Client: The target is an AsnC family transcriptional regulator from a Paracoccaceae bacterium.

Target sequence: MYSLDDIDRRLLAALQTDAQLTSEQLGDHLGLSASQAGRRRHKLDTTGYITGYAAQLNPARLGLSIQAFVQVHLNRHSAEHSKALAQLIARQPEIVSAWALTGEADYLLRVYCAALDDLNRLIQETLLTHPNVARVHSQIVMNQTKADAPLPMAHD

Starting binder sequence: QSFNPSSDSKEGLLAQALFLSEEIHDILGSPKKSKEYYKEAKAMVNKGATLEEIKELYEKYIQ

Here is the predicted structure of the unmutated complex.
């Protein structure tokens, strides 16, 4: 696996803030030529440190007024049952993220919906009807106090 | 974007109804009764029901 140096870490930090930076702009940030910055960026792309680029969207402008975290508790824990639920979760466009967790809840889902009725429908008709789901508890986000911040760059 | 549920607002009462519907399922194990509660509670809220009336409905469901 390719190992990061300090310049690579600074390049990744800059891209997490503005992914539209050109190789020239990255070079200016890092004390590199545009060519050197471009080669480093390309290598980080091809070695899998950078997994992709995507626009960040405003949910309110899209009519997605409900953001919720949904905790799911399972009846049983097996690879077969976990795979079936993971496939169901993956098919739901309202579920934008999902995590299998340690602790009391087995899964945590991040959900965006237009209205509470849509959230209720997801819970009642998709989640609670699944044979492996024991309980569902939802928490509606009142206010997101911190956005998805850049990942921290560890230093040697 | 913020969601500010006051127990006095329609939106706040619906959020409470959602919470109580989840509690109904925790107690009864019935997705059908949880869904029915939310539908009935929502109809009550649309007609001006109070939080107390929604909680009374909840109590009837879990008896």
């Amino acid at each position: 696996m390719y190992s990061l140096d300090d310049i690579d870490r600074r390049l990744l930090a800059a891209l997490q803030t503005d992914a539209q930076l050109t190789s020239e702009q990255l070079g200016d940030h890092l004390g590199l030529s545009a060519s050197q910055a471009g080669r480093r960026r390309h290598k980080l792309d091809t070695t899998g440190y950078i997994t992709g680029y995507a626009a960040q969207l405003n949910p309110a402008r899209l009519g997605l007024s409900i953001q919720a975290f949904v905790q799911v508790h399972l009846n049983r824990h097996s690879a077969e049952h976990s795979k079936a639920l993971a496939q169901l979760i993956a098919r739901q466009p309202e579920i934008v993220s999902a995590w299998a967790l340690t602790g009391e809840a087995d899964y945590l889902l991040r959900v965006y919906c237009a209205a509470l009725d849509d959230l209720n429908r997801l819970i009642q008709e998709t989640l609670l009807t699944h044979p492996n789901v024991a309980r569902v508890h939802s928490q509606i986000v009142m206010n997101q106090t911190k956005a998805d911040a850049p990942l921290p760059m560890a230093h040697d | 974007q913020s969601f500010n549920p006051s127990s006095d607002s329609k939106e706040g009462l619906l959020a409470q109804a959602l919470f109580l519907s989840e509690e109904i399922h925790d107690i009864l194990g019935s997705p059908k009764k949880s869904k029915e509660y939310y539908k009935e509670a929502k109809a009550m809220v649309n007609k001006g029901a109070t939080l107390e009336e929604i909680k009374e409905l909840y109590e009837k469901y879990i008896q």

Consultant: All the structures and changes in binding here are predicted, not measured.

Client: How would mutating the binder's His25 to Asn change the interaction with the target?

Consultant: It would strengthen it greatly, by prediction. In the first helix, His25 rests against the target's Leu128. Asn keeps that contact and adds a hydrogen bond to the backbone of the target's Ala134, which plausibly outweighs the loss of a salt bridge between binder Lys35 and target Glu125. This becomes the baseline.

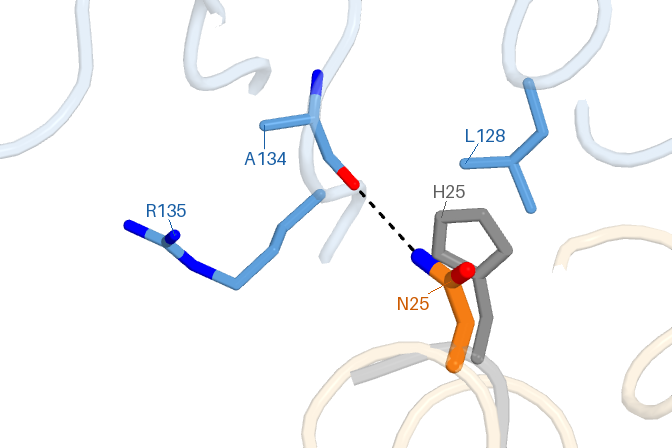
His25 to Asn near the target's Leu128, Ala134 and Arg135, with the old side chain gray, the new one orange and target residues blue. Each close-up shows one of several predicted models, with close polar atoms joined by dashes; only those that persist from model to model count as bonds in the text.

Client: How would Phe3 to Glu with Glu22 to Phe change the binder's engagement?

Consultant: It is predicted to weaken engagement sharply, leaving no reliable bound structure. In the baseline, loop residue Phe3 lies against the target's Ile66, Leu116 and Ile140, while Glu22 in the first helix hydrogen-bonds to the target's Ser138. Charge on a greasy patch or the loss of those bonds could each be responsible.

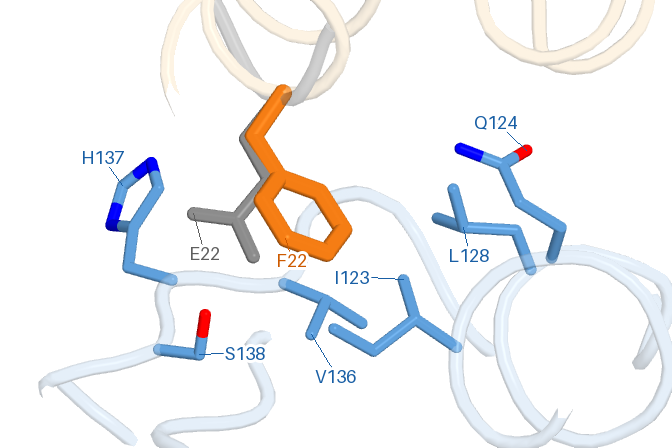
Glu22 to Phe, overlaid on the earlier design's pose, near the target's Val136, His137 and Ser138.

Client: Is the variant with Ser34 to Thr, Tyr38 to Phe and Lys42 to Ile a weaker or stronger partner?

Consultant: Much weaker, it appears, and the model cannot place it with confidence. In the baseline's second helix, Ser34 hydrogen-bonds to the target's Gln124, while Tyr38 and Lys42 hold the target's Asp117 by a hydrogen bond and a salt bridge. Phe and Ile can make neither, though no single mutation can be blamed.

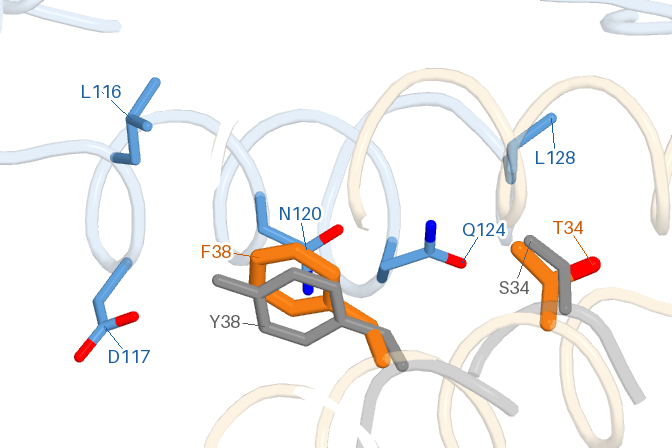
Tyr38 to Phe and Ser34 to Thr near the target's Asp117, Asn120 and Gln124.

Client: What would Gln1 to Ser, Leu18 to Ile and Val45 to Ile do to the interaction?

Consultant: They would strengthen it in the model. In the first helix, Leu18 touches the target's Leu119, Asn120 and Ile123, whereas Ile touches Leu116 and Asn120. Ser1 gives up Gln1's hydrogen bonds to the target backbone at Leu64 and Ser65, and position 45 makes no lasting contact either way. The branched Ile18 may fit better, but its effect isn't isolated. All three join the baseline.

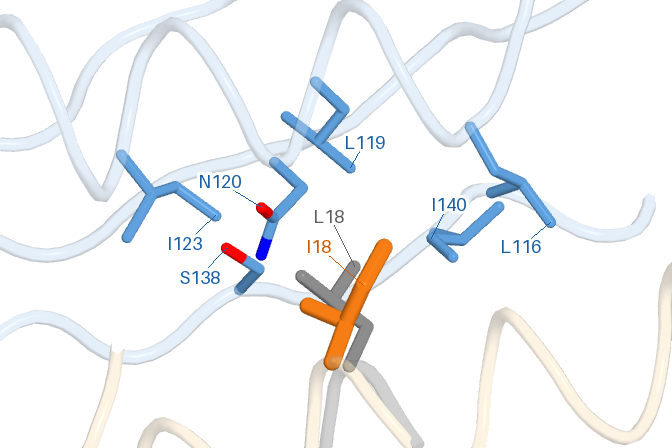
Leu18 to Ile near the target's Leu116, Leu119, Asn120 and Ile123.

Client: How would Pro5 to Phe affect engagement?

Consultant: It leaves predicted engagement about the same. The baseline's Pro5, in the opening loop, has no stable contact. Phe grazes the target's Met142, and binder Phe19 now meets the target's Ile140, but these additions seem to count for little. The baseline keeps Pro.

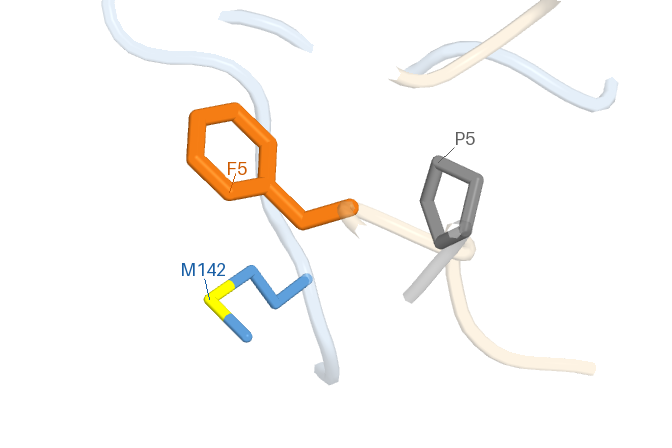
Pro5 to Phe beside the target's Met142.

Client: Does Leu14 to Glu make a weaker or stronger partner?

Consultant: Weaker, the prediction says. Leu14, in the first helix, sits against the target's Leu116. Glu gives up that hydrophobic contact and brings a negative charge close to the target's Asp117, where repulsion is likely. Binder Lys42 also stops nestling against Asp117.

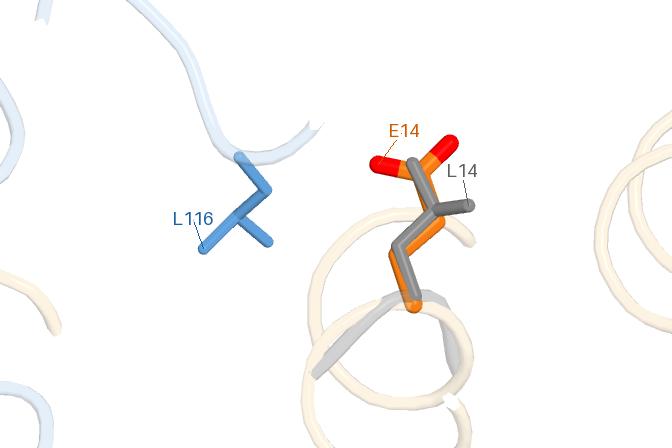
Leu14 to Glu beside the target's Leu116.

Client: How would Ser34 to Glu change the interaction?

Consultant: It would weaken it greatly in the model. Glu still hydrogen-bonds to the target's Gln124 and now leans on both it and Leu128, while binder Asp26 gains a salt bridge to target Arg135. However, binder Ser21 loses its hydrogen bond to Gln124. A long, charged side chain may crowd this spot, though the contacts hardly explain so large a drop.

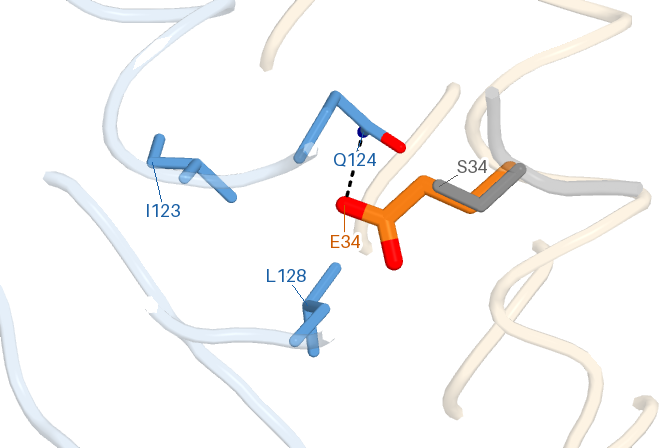
Ser34 to Glu near the target's Ile123, Gln124 and Leu128.

Client: What happens to engagement with Pro5 to Phe plus Ile62 to Val?

Consultant: It is expected to stay about level. Phe5 settles against the target's Met142, and binder Phe19 again reaches the target's Ile140. Position 62, in the third helix, makes no persistent contact as Ile or Val. Neither mutation is kept.

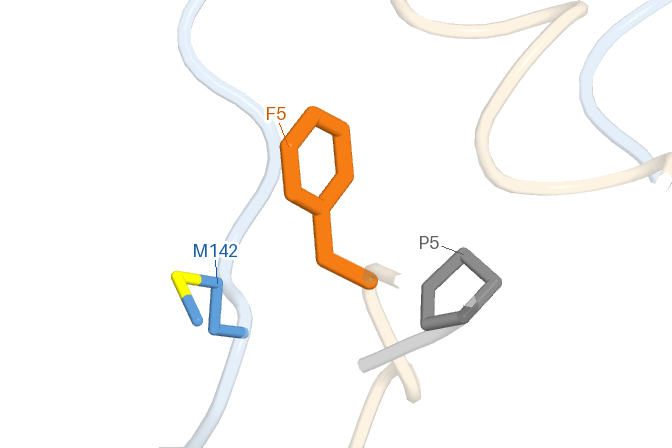
Pro5 to Phe next to the target's Met142.

Client: Is the variant with Leu14 to Phe, Glu22 to Ser and Asn25 to Ser weaker or stronger?

Consultant: Far weaker, it appears, with no dependable model of the complex. In the baseline, Leu14 covers the target's Leu116, while Glu22 and Asn25 bond to the target backbone at Ser138 and Ala134. Serines may be too short to reach, but the mutations' effects can't be separated.

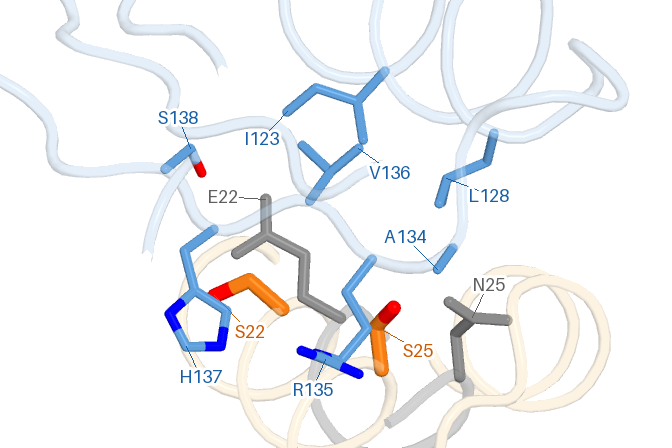
Glu22 to Ser and Asn25 to Ser along the target's Ala134 to Ser138.

Client: How would Glu22 to Gln change the interaction?

Consultant: It would weaken it, by prediction. Gln keeps the hydrogen bonds to the backbone and side chain of the target's Ser138 and still touches Val136 and His137. It fits less closely against Ser138, though, and binder Lys35 eases away from target Gln124. I infer that the carboxylate matters, perhaps as a stronger hydrogen-bond acceptor than an amide.

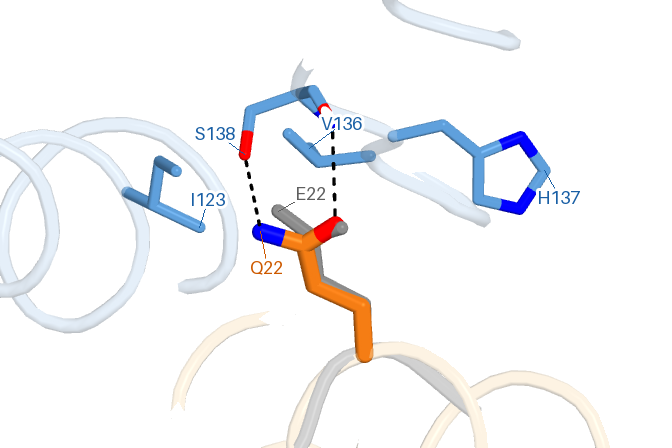
Glu22 to Gln near the target's Val136, His137 and Ser138.

Client: How would Phe3 to Trp, Leu14 to Tyr and Tyr38 to Phe alter engagement?

Consultant: They leave modelled engagement much as it is. Trp3 keeps the backbone hydrogen bond to the target's Met142 and the contacts with Ile66 and Ile140, trading Leu116 for closer contact with Met142. Tyr14 still covers Leu116. Phe38 stays against the target's Asn120 but loses the bond to Asp117, so that bond may be dispensable unless the other mutations compensate. The baseline stands.

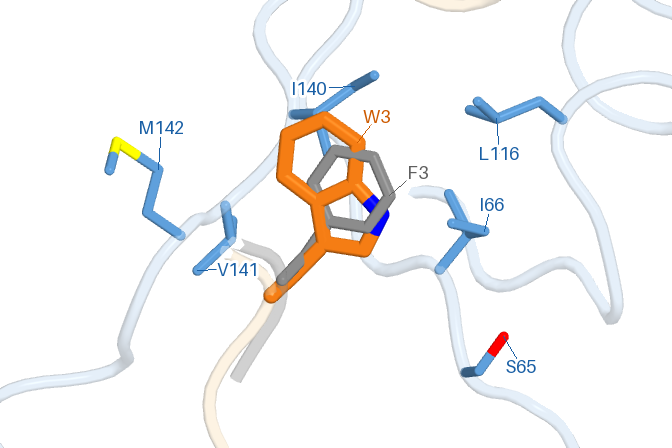
Phe3 to Trp near the target's Ile66, Leu116, Ile140 and Met142.

Client: Do Asn4 to Leu, Lys35 to Gln and Tyr38 to Arg give a weaker or stronger partner?

Consultant: A much weaker one, the model suggests. Leu4 touches the target's Met142 as Asn does. Gln35 keeps its backbone bond to the target's Gln124 but no longer lies against it. Arg38 forms a salt bridge with target Asp117 and a hydrogen bond with Asn120, while binder Lys42 loses its snug contact with Asp117. Arg38 and Lys42 may compete, but the cause is uncertain.

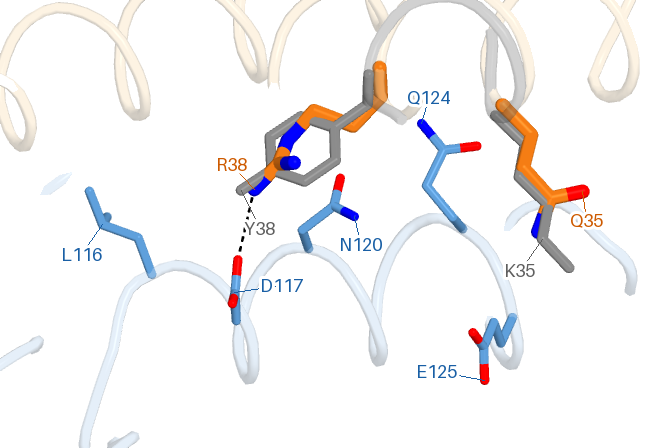
Tyr38 to Arg and Lys35 to Gln near the target's Asp117, Asn120 and Gln124.

Client: How would Ser1 to Pro with Glu22 to Leu change the interaction?

Consultant: It would weaken it a great deal, by prediction. Where Ser1 only brushes the target, Pro meets its Pro59, Ser65, Gln67 and Tyr112. Leu22 touches the target's Ile123, Val136 and His137 but cannot hydrogen-bond to Ser138, and binder Lys35 loosens from target Gln124. The missing bonds are the likelier cause, since even Gln alone is unfavorable at position 22.

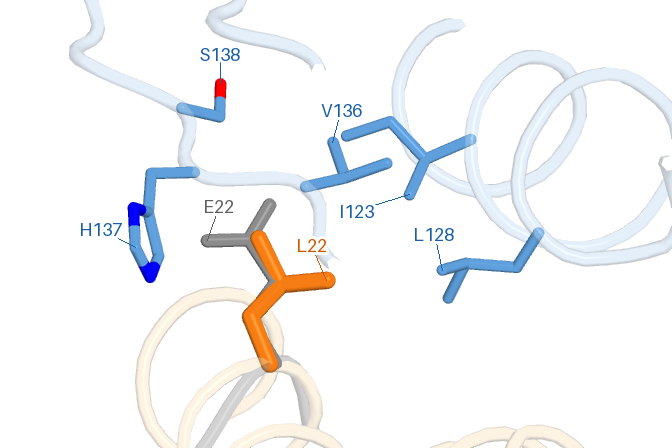
Glu22 to Leu near the target's Ile123, Val136, His137 and Ser138.

Client: What does Pro5 to Phe with Ser6 to Asp do to engagement?

Consultant: It leaves computed engagement essentially unchanged. Binder Phe5 and Phe19 again pick up the target's Met142 and Ile140, while loop position 6 has no regular contact as Ser or Asp. Neither mutation is carried forward.

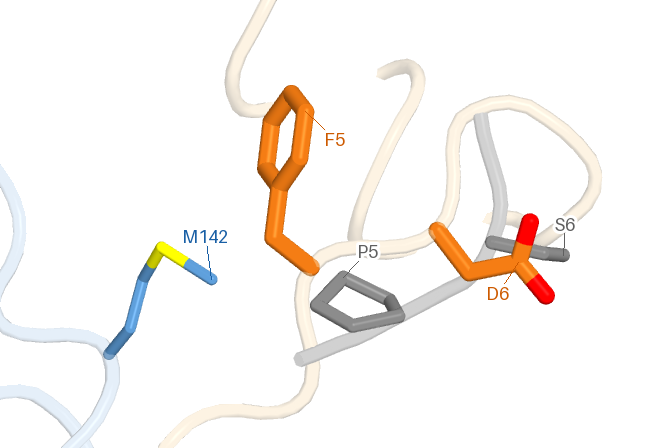
Pro5 to Phe and Ser6 to Asp near the target's Met142.

Client: Is the Lys42 to Arg variant a weaker or stronger partner?

Consultant: Apparently neither, in the model. Arg keeps the salt bridge to the target's Asp117, though it sits less snugly against it. Either positive side chain seems to serve, and Lys stays.

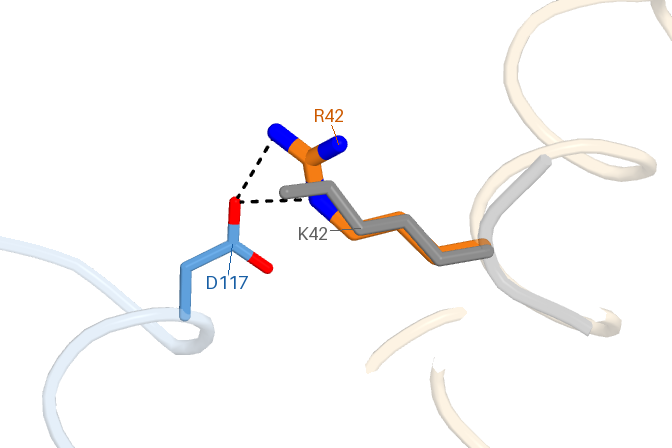
Lys42 to Arg beside the target's Asp117.

Client: How would Ile18 to Phe, Ser34 to Ala and Lys35 to Gln change the interaction?

Consultant: They are predicted to weaken it severely, and no trustworthy bound arrangement emerges. Phe may be too bulky for Ile18's place against the target's Leu116 and Asn120. Ala cannot make Ser34's hydrogen bond to the target's Gln124, and Gln35 may lose Lys's fit against that residue. Any of these could contribute.

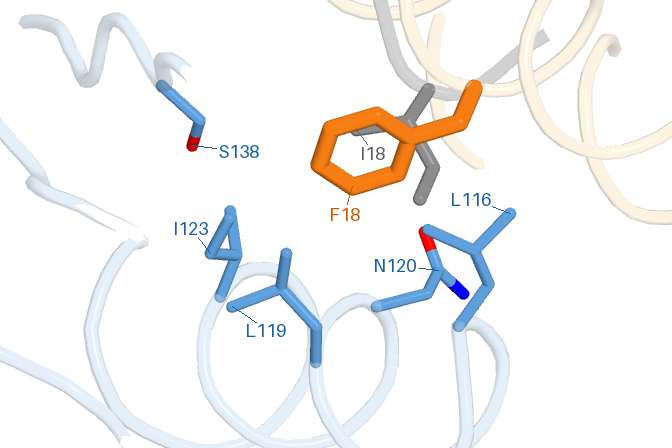
Ile18 to Phe near the target's Leu116, Leu119, Asn120 and Ile123.

Client: How would Glu11 to Asp with Asn46 to Asp affect engagement?

Consultant: It strengthens predicted engagement. In the first helix, Glu11 only skims the target's Leu116, whereas the shorter Asp rests against it. Position 46, in the second helix, has no sustained contact before or after. The closer fit may help, but neither mutation is tested alone. Both enter the baseline.

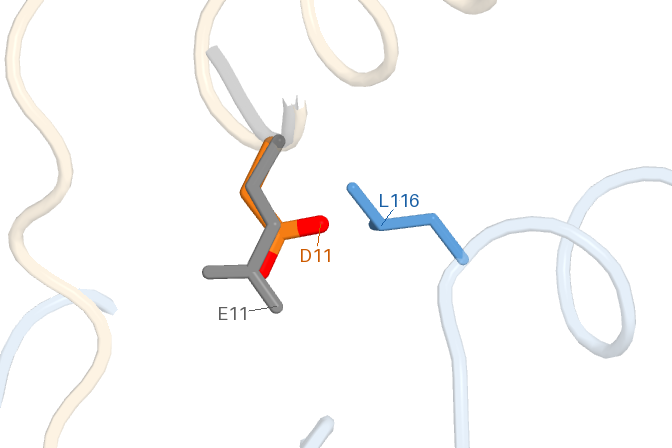
Glu11 to Asp beside the target's Leu116.

Client: Does Tyr38 to Asn make a weaker or stronger partner?

Consultant: Weaker, it appears from the model. Asn hydrogen-bonds to the target's Asn120 and touches Gln124, but loses Tyr's bond to Asp117 and its broad contact with Asn120. Binder Lys35 also slips off Gln124. Since Phe38 is tolerated in one combination, the ring may matter more than the hydroxyl.

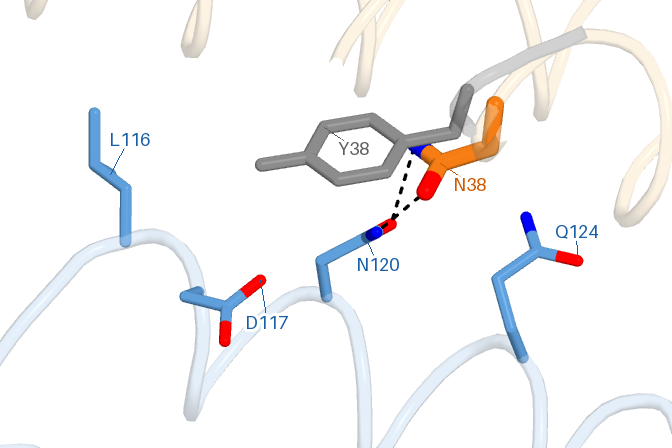
Tyr38 to Asn near the target's Asp117, Asn120 and Gln124.

Client: Which design comes out best?

Consultant: The one carrying Gln1 to Ser, Glu11 to Asp, Leu18 to Ile, His25 to Asn, Val45 to Ile and Asn46 to Asp. It is predicted to bind far better than the start, with a confidently modelled interface.

Its sequence: SSFNPSSDSKDGLLAQAIFLSEEINDILGSPKKSKEYYKEAKAMIDKGATLEEIKELYEKYIQ

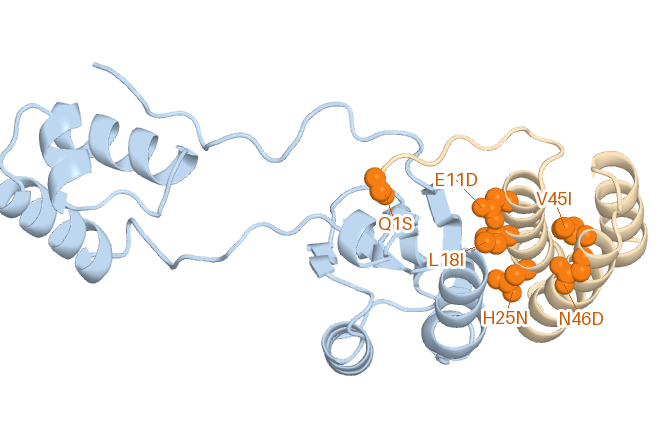
The final complex, with the target pale blue, the binder pale orange and side chains that differ from the start as orange spheres.

Client: What does this target want from a binder?

Consultant: The predictions favor hydrophobic cover for the target's Ile66, Leu116 and Ile140, from an aromatic at binder position 3, Leu or perhaps Tyr at 14, and Ile at 18, with Asp11 alongside. Along the target strand from Ala134 to Ser138, they favor precise polar partners: Asn25 and Glu22 bonding to its backbone, and Asp26 to His137. The target's Gln124 suits the binder's small Ser21 and Ser34, with Lys35 lying against it, while the target's Asn120 and Asp117 suit an aromatic ring at 38 and a positive charge at 42.

They argue against negative charge at 14, Glu at 34, and replacing Glu22 or the ring at 38. Extra contact is no guarantee either, as Phe5 adds hydrophobic contact without a predicted gain.